A binder at this site must cover exposed hydrophobic and aromatic side chains while accommodating the charged and polar groups scattered among them. The target was a DUF2441 domain-containing protein from Bacillaceae, and the starting design was a 94-residue minibinder. All structures and binding changes were computed from predicted interfaces, not measured.

Target sequence: MLLKTFLLLGEEGITDVKKSFSFQTRCMTKLYERVFDKKYKTVDCRQLNFHCGNYPEIKLLECFDGFCQVLVPYNVEEFLKYPDNKKKVEILELLKNSLDFVIREKNWDPDPFQEAYERVKELNYINEFIWDKPKFSPNRKYKAEVICNHDLYDFTLKIVIKDRNGKILHEKEIVSTEPDELIYDRFLGHLQWISDDEIALYEKYSKRYVPVKLSEVL

Starting design: SDLEFFLELIDKGIEGFEKRIKKFGKKNKKAKAEAKEQLKQLKEAKKILNKILKDEDDDDYDPDKIEKELKKNENELWNALYILMKYIHGIRDD

Computed backbone of the complex, before any changes:
């Protein structure tokens, strides 16, 4: 089965502490997933759940139905006190060290994991991407794109409209939501020009959409 | 709405957990009991959301009261999302 998902989960403190850790860590674990080998096969693991909390030692628990549970000693409350730049670096290092343990326990090839680690650093801990593909207007005067930013405290999505020369004519933030793909994935549907004057982003699982009319914004 | 989407996600999670529970053998009694408890927590969160959605459709209901109900049940609703984070990504591969 293909290894696809790496989660850091808060397992100490009150609900708000567990929630904050699990949400804030997702930006870098998701970035790691995006740059990780899409074809990495394992015998028994599609998702690693790293349970971070007050544990005496790092421990690989059972793998069942493709889910592997790992206990990771970590001070979740102290992490939440770090400045934002330190948080992003800390997330990657925590993930790397936790993965190094699993790699040793399962005798996995470390090279794709090291490559993903280095790639996150090369991207300067920025999880920004263009959703799908840029789209030209029917008259080809305009190009629209959806730019997503998955950060510590939010996921944001904006429609950017450019002229033929790449000059930005308009930007509209259309989503700001919790920084987890279970919540934001529904907004990542198709970008489509309705006419030369109107671009829309459709929701993924419904016919709802957010329009931008050029005549109203230019 | 956001609550209707969350309810749909929980429903998919309940279905996934019911299938997952059937895969446990007799040698996995402790893990099966844990999965049954998580399924119970998902069903509890479903009941909470259904009640809030009924109140949201009430013409007399104040939107601020909906926010207060969400806050009062935030532990149960977060715990449901947390269960989904751990298991639904791997369950959805079909």
């Amino acid at each position: 089965m293909l290894l696809k998902t790496f989660l850091l989960l808060g397992e100490e403190g009150i609900t708000d502490v567990k929630k904050s850790f699990s949400f804030q860590t997702r930006c870098m674990t998701k970035l790691y997933e995006r740059v990780f080998d899409k074809k990495y096969k394992t015998v028994d693991c599609r998702q690693l759940n790293f349970h971070c909390g007050n544990y005496p030692e790092i421990k690989l628990l059972e793998c069942f139905d493709g889910f592997c549970q790992v206990l990771v000693p970590y001070n979740v409350e102290e992490f939440l006190k770090y400045p934002d730049n330190k948080k992003k670096v800390e997330i990657l290092e925590l993930l790397k060290n936790s993965l190094d343990f699993v790699i040793r326990e399962k005798n996995w090839d470390p090279d794709p994991f090291q490559e993903a680690y280095e790639r996150v650093k090369e991207l300067n801990y920025i999880n920004e991407f263009i959703w799908d593909k840029p789209k030209f207007s029917p008259n080809r005067k305009y190009k629209a794109e959806v730019i997503c930013n998955h950060d510590l405290y939010d996921f944001t999505l904006k429609i950017v409209i450019k002229d033929r020369n790449g000059k930005i004519l308009h930007e509209k933030e259309i989503v700001s939501t919790e920084p987890d793909e279970l919540i934001y994935d529904r907004f990542l549907g198709h970008l489509q020009w309705i006419s030369d004057d109107e671009i829309a982003l459709y929701e993924k699982y419904s016919k709802r959409y957010v329009p931008v009319k050029l005549s109203e914004v230019l | 709405s956001d609550l209707e989407f969350f309810l749909e996600l929980i429903d998919k999670g309940i279905e996934g957990f019911e299938k997952r529970i059937k895969k446990f053998g007799k040698k996995n009694k402790k893990a099966k009991a844990e999965a049954k408890e998580q399924l119970k927590q998902l069903k509890e969160a479903k009941k909470i959301l259904n009640k809030i959605l009924k109140d949201e459709d009430d013409d007399d209901y104040d939107p601020d009261k909906i926010e207060k109900e969400l806050k009062k049940n935030e532990n149960e609703l977060w715990n449901a999302l947390y269960i989904l984070m751990k298991y639904i990504h791997g369950i959805r591969d079909d």

Mutations were made in the binder, and each step was compared with the working design, the best one up to that point.

Step 1, F5L+K23D, replaced a ring lying against target R186 and Y205 and a lysine that touched target F64 and formed a salt bridge with D65. The variant ranked worse. L5 kept only R186, and D23 made no stable contact, although binder R20 took over the bridge. Either the smaller side chain or the charge reversal near D65 may have been responsible.

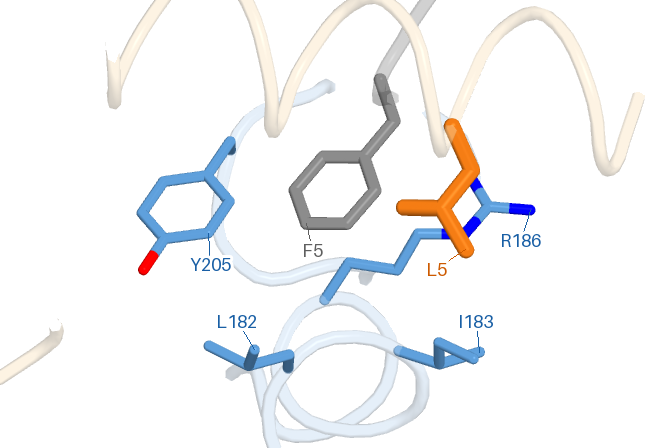
F5L beside target L182, I183, R186 and Y205, with the old side chain gray, the new one orange and target residues blue. Only one of the repeated predictions is pictured each time, with dashes for its possible hydrogen bonds; the text goes by what most predictions agree on, which may be fewer bonds.

In step 2, K23Q+F24W changed the same lysine and its neighbor, which rested on target F64. The ranking was essentially unchanged. Q23 left the interface, but W24 reached both F64 and D65 and binder R20 again bridged to D65, possibly compensating.

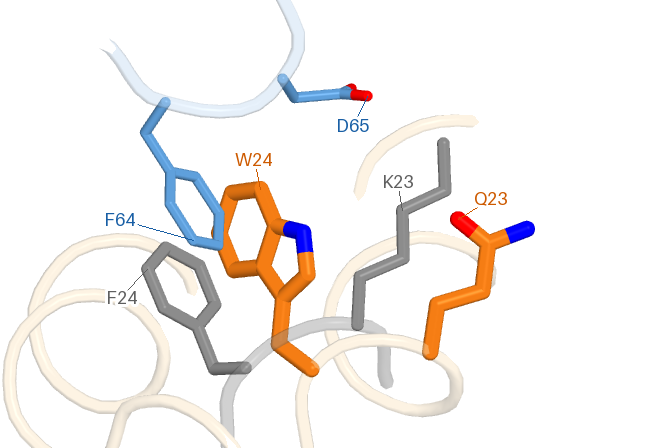
K23Q+F24W near target F64 and D65.

Step 3 introduced L84K+H89Q in the third helix, where L84 grazed target L182 and H89 lay against E181 and L182. This design ranked far worse. Its position on the target could not be predicted reliably, so contacts offered no explanation. A charge beside hydrophobic L182 may have been unfavorable.

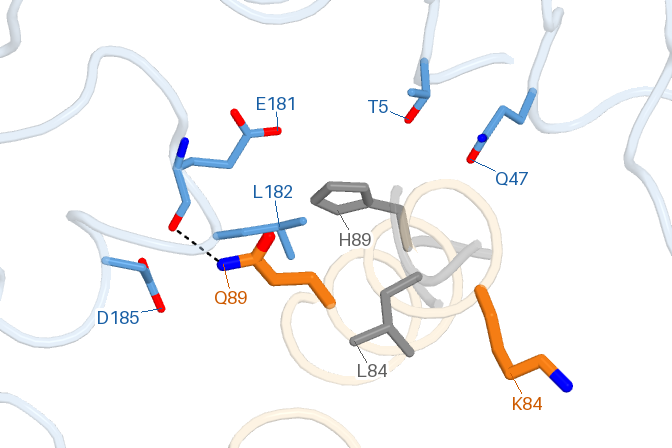
L84K+H89Q with target T5, Q47, E181, L182 and D185.

K23N+W78G, step 4, altered the lysine paired with target D65 and a tryptophan spanning target T15, K19, S22 and F23. The pair ranked far worse, and neither new residue held a contact. Since losing K23 had been tolerated in step 2, the tryptophan was the likelier cause: glycine leaves that surface uncovered and tends to destabilize helices.

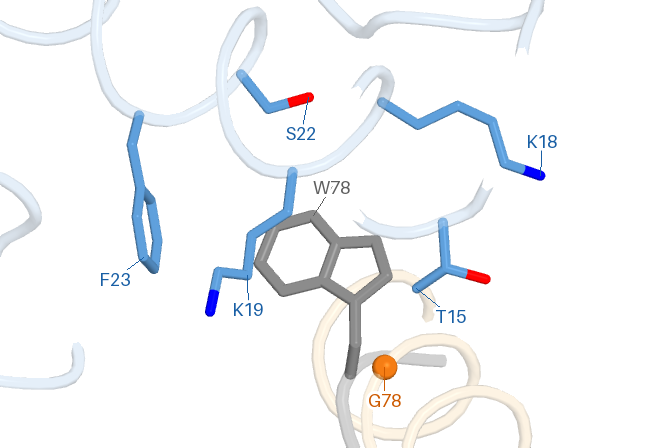
W78G opposite target T15, K18, K19, S22 and F23.

Step 5 combined E37I+L81F. E37 had no lasting target contact, whereas L81 touched target F23 and L182. The result ranked better and became the working design. F81 kept those partners and added D180 and I183, suggesting that the ring filled this largely hydrophobic patch more completely. I37 stayed off the interface, though an indirect contribution could not be excluded.

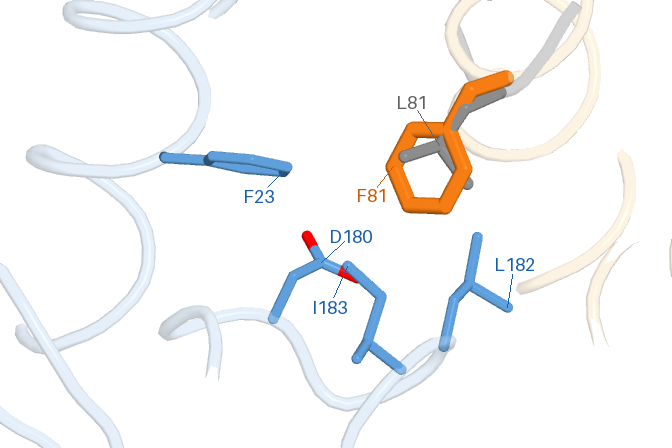
L81F among target F23, D180, L182 and I183.

Step 6 was N75H+F81P+K86D+Y87F. N75 had hydrogen-bonded to target T15, F81 had occupied the patch just described, K86 had contacted target L9, Q47 and N49, and Y87 had rested on target F67. The variant ranked far worse, with no dependable predicted binding arrangement. Proline could have both emptied the patch and disrupted the helix, but its effect was not isolated.

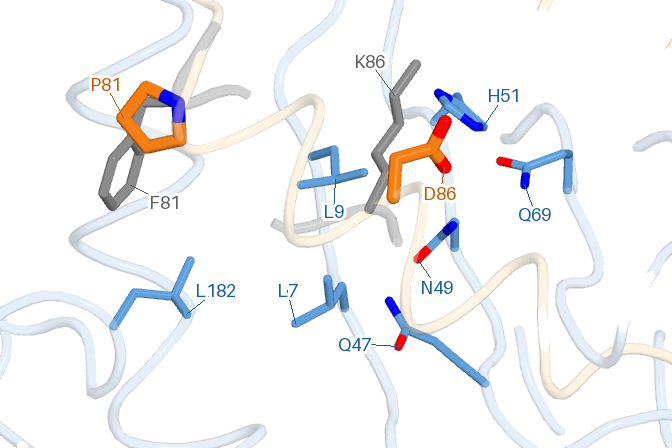
F81P+K86D, laid onto the earlier design's pose, with target L9, Q47, N49 and L182.

In step 7, F5W+K86F replaced F5, by then against target L182, I183 and R186, and K86, whose backbone hydrogen-bonded to target Q47 and N49. These larger rings ranked worse. W5 bonded to the L182 backbone and touched R186 and Y205, but lost I183. F86 reached Q69 while losing L9 and the bond to N49, so its bulk may have disturbed the fit against the target strands.

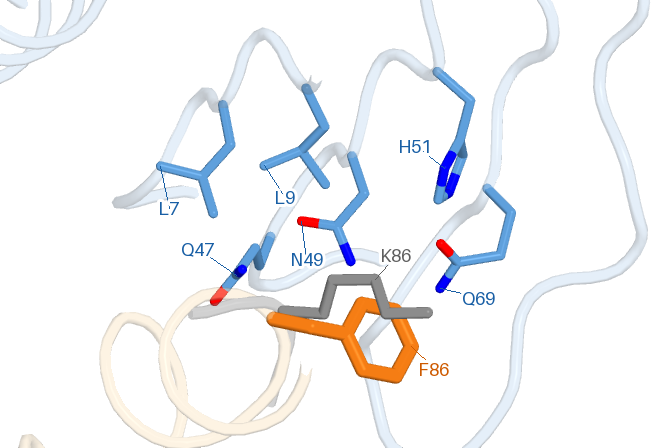
K86F facing target L9, Q47, N49 and Q69.

Step 8, G16S+F24L, changed a glycine with no persistent target contact and the ring on target F64. The design ranked worse. S16 found no partner, L24 still touched F64, and binder I88 lost target L182. Leucine may suit F64 less well than a ring does, but the contacts did not settle the cause.

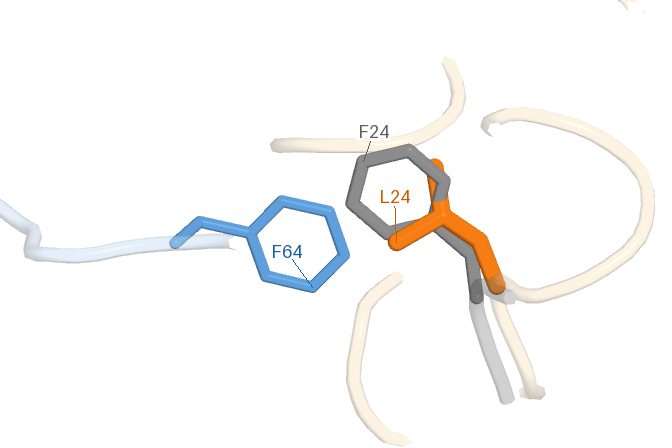
F24L next to target F64.

F5Y+F24I+W78D+D94E followed in step 9. The original residues had contacted the target at L182, I183 and R186 (F5), at F64 (F24), along the T15–F23 helix (W78) and through a salt bridge to R46 (D94). Together the mutations ranked worse. Y5 bonded to the L182 backbone, while I24 and E94 lost their contacts. D78 formed a salt bridge with K19 but gave up S22 and F23 and sat near the like-charged D16, probably a poor exchange for the tryptophan.

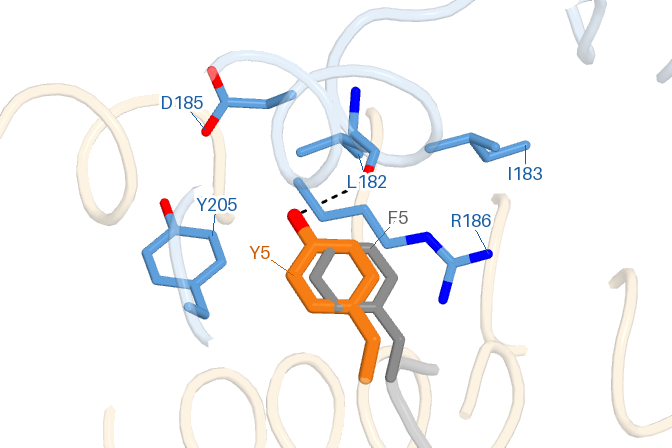
F5Y with target L182, I183, R186 and Y205.

Step 10, F5Y+N75E, revisited the ring beside target R186 and changed the asparagine bonded to target T15. It ranked about level with the working design. Y5 again bonded to the L182 backbone and reached Y205, whereas E75 only brushed T15. A gain and a loss may have cancelled, and the tolerance of tyrosine here pointed to the other mutations in step 9.

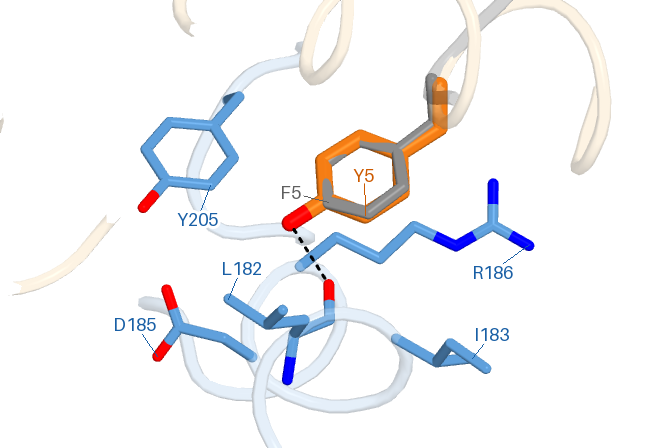
F5Y near target L182, D185, R186 and Y205.

Step 11 applied F5Q+D94Q to the same ring and to the aspartate paired with target R46. This combination ranked worse. Q5 hydrogen-bonded to R186 but no longer covered L182 or I183, and neutral Q94 scarcely reached K4 and R46. Lost packing and the lost salt bridge were both plausible causes.

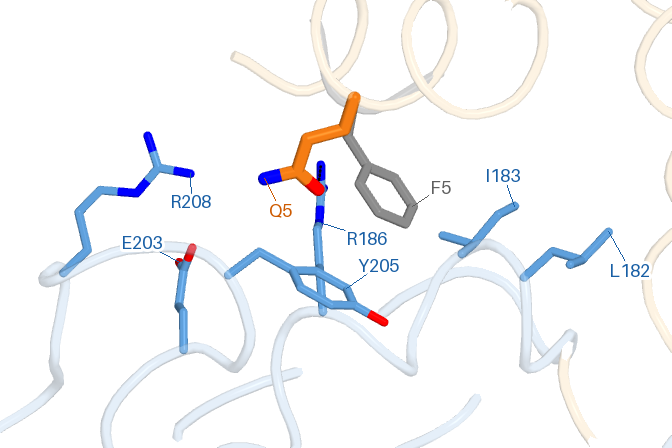
F5Q beside target L182, I183, R186 and Y205.

In step 12, L84F+M85Y enlarged two residues at target L182: L84 had grazed it, and M85 had lain against it while bonding through its backbone to target Q47. The variant ranked far worse. F84 settled on L182, and Y85 touched L9 and F23 and hydrogen-bonded to D180. However, the Q47 bond disappeared, and binder W78, F81 and K86 lost contact with target S22, D180 and N49, respectively. The added bulk probably shifted the helix.

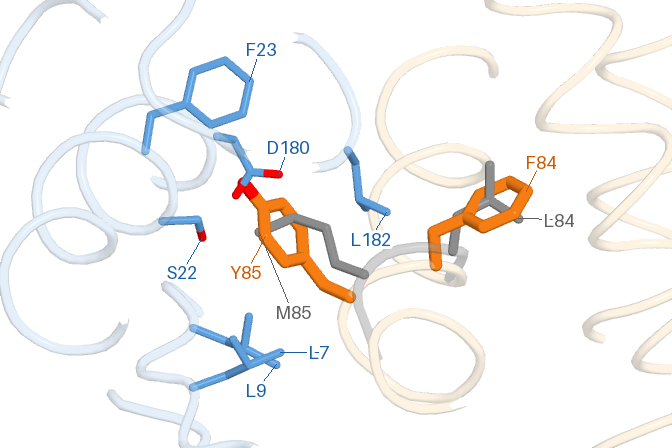
L84F+M85Y among target L9, S22, F23, D180 and L182.

Step 13, F5H+Y82H, replaced the ring on target L182, I183 and R186 and a tyrosine that touched target L9 and hydrogen-bonded to E11. The pair ranked better and was carried forward. H5 bonded to the L182 backbone and lay against R186 and Y205, H82 kept the E11 bond, and binder M85 now reached target L9. Compact polar rings may suit these partly charged surfaces. The backbone bond alone was not a sufficient explanation, since W5 and Y5 had also made it.

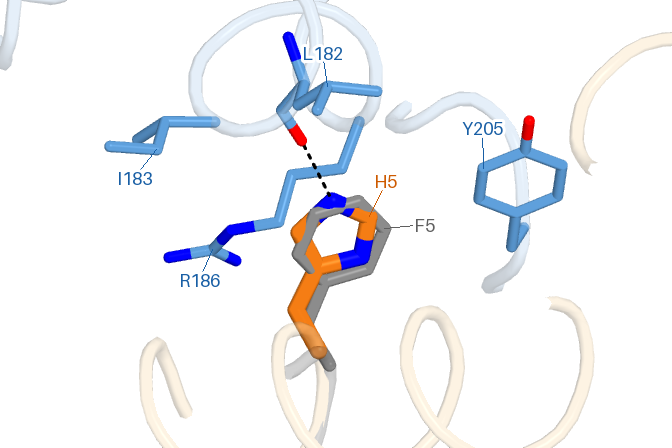
F5H with target L182, I183, R186 and Y205.

Step 14 comprised N75D+K86V+I88S+H89S. On the target, N75 had bonded to T15, K86 had contacted L9, Q47, N49 and H51, and I88 had touched E181 and L182. H89 by then bonded to T5 and lay against K4, R46, Q47 and F67. The set ranked better and became the working design. D75 retained the T15 bond, V86 kept the backbone bonds to Q47 and N49, and both serines hydrogen-bonded to Q47. Smaller side chains may have let the helix end seat better against this polar strand, though no single mutation could be credited.

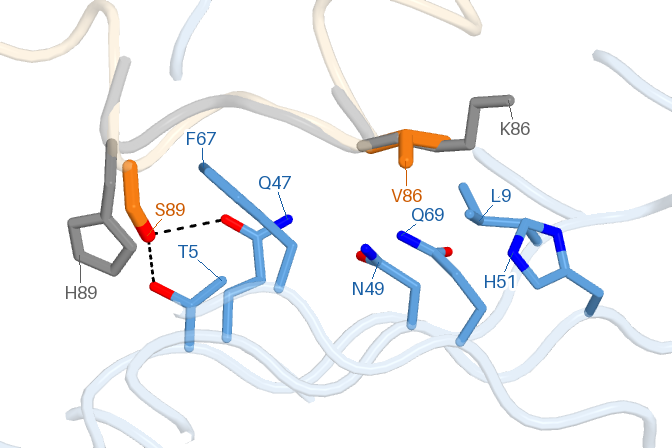
K86V+H89S opposite target T5, Q47, N49 and F67.

In step 15, N28D+R92Y changed an asparagine that skimmed target E62 and F64, and an arginine that hydrogen-bonded to target T5, touched L182 and formed a salt bridge with E181 near the positive R26 and K30. The ranking hardly moved, and the working design was kept. D28 sat near the like-charged E62, and Y92 only brushed L182, D185 and Y205. Relief of repulsion at position 92 may have offset its lost bonds.

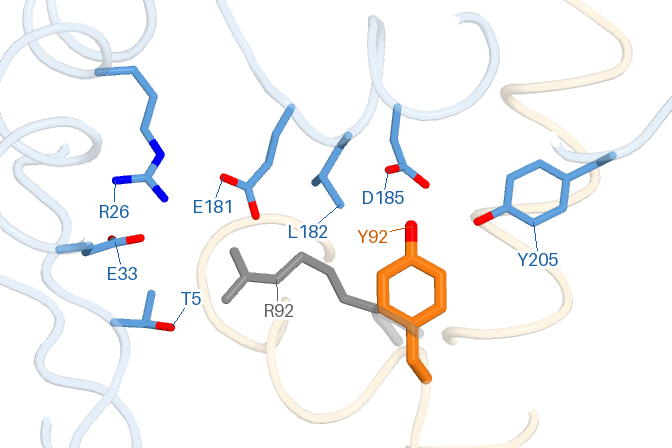
R92Y near target T5, R26, E181, L182 and Y205.

The best design overall came from step 14 and carried F5H+E37I+N75D+L81F+Y82H+K86V+I88S+H89S. It ranked far better than the start, with a confidently predicted interface.

Final design: SDLEHFLELIDKGIEGFEKRIKKFGKKNKKAKAEAKIQLKQLKEAKKILNKILKDEDDDDYDPDKIEKELKKNEDELWNAFHILMVYSSGIRDD

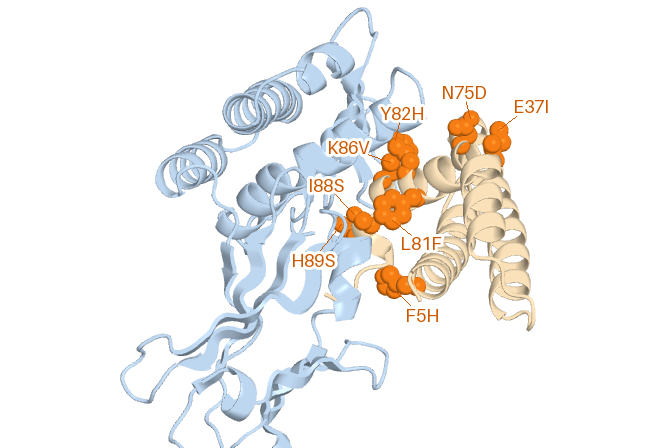
The whole final complex, with the target pale blue, the binder pale orange and side chains that differ from the start as orange spheres.

The predictions favored a binder whose third helix carried most of the interface, with tryptophan at 78 along the target's T15–F23 helix and phenylalanine at 81 against target F23, L182 and I183. Around them, the preferred design had hydrogen-bonding side chains at 75 and 82 for target T15 and E11, and flexible methionine at 85. Valine at 86 and serines at 88 and 89 accompanied a hydrogen-bond network with target Q47 and N49. Elsewhere, the model favored a ring such as histidine at 5 beside target R186, an aromatic residue at 24 on target F64, and a positive residue at 20 or 23 for target D65.

Changes to avoid, with the caveat that all were made in combination, included removing the ring at 5, 24 or 78, placing proline at 81 or lysine at 84, and crowding positions 84 to 86 with aromatic side chains.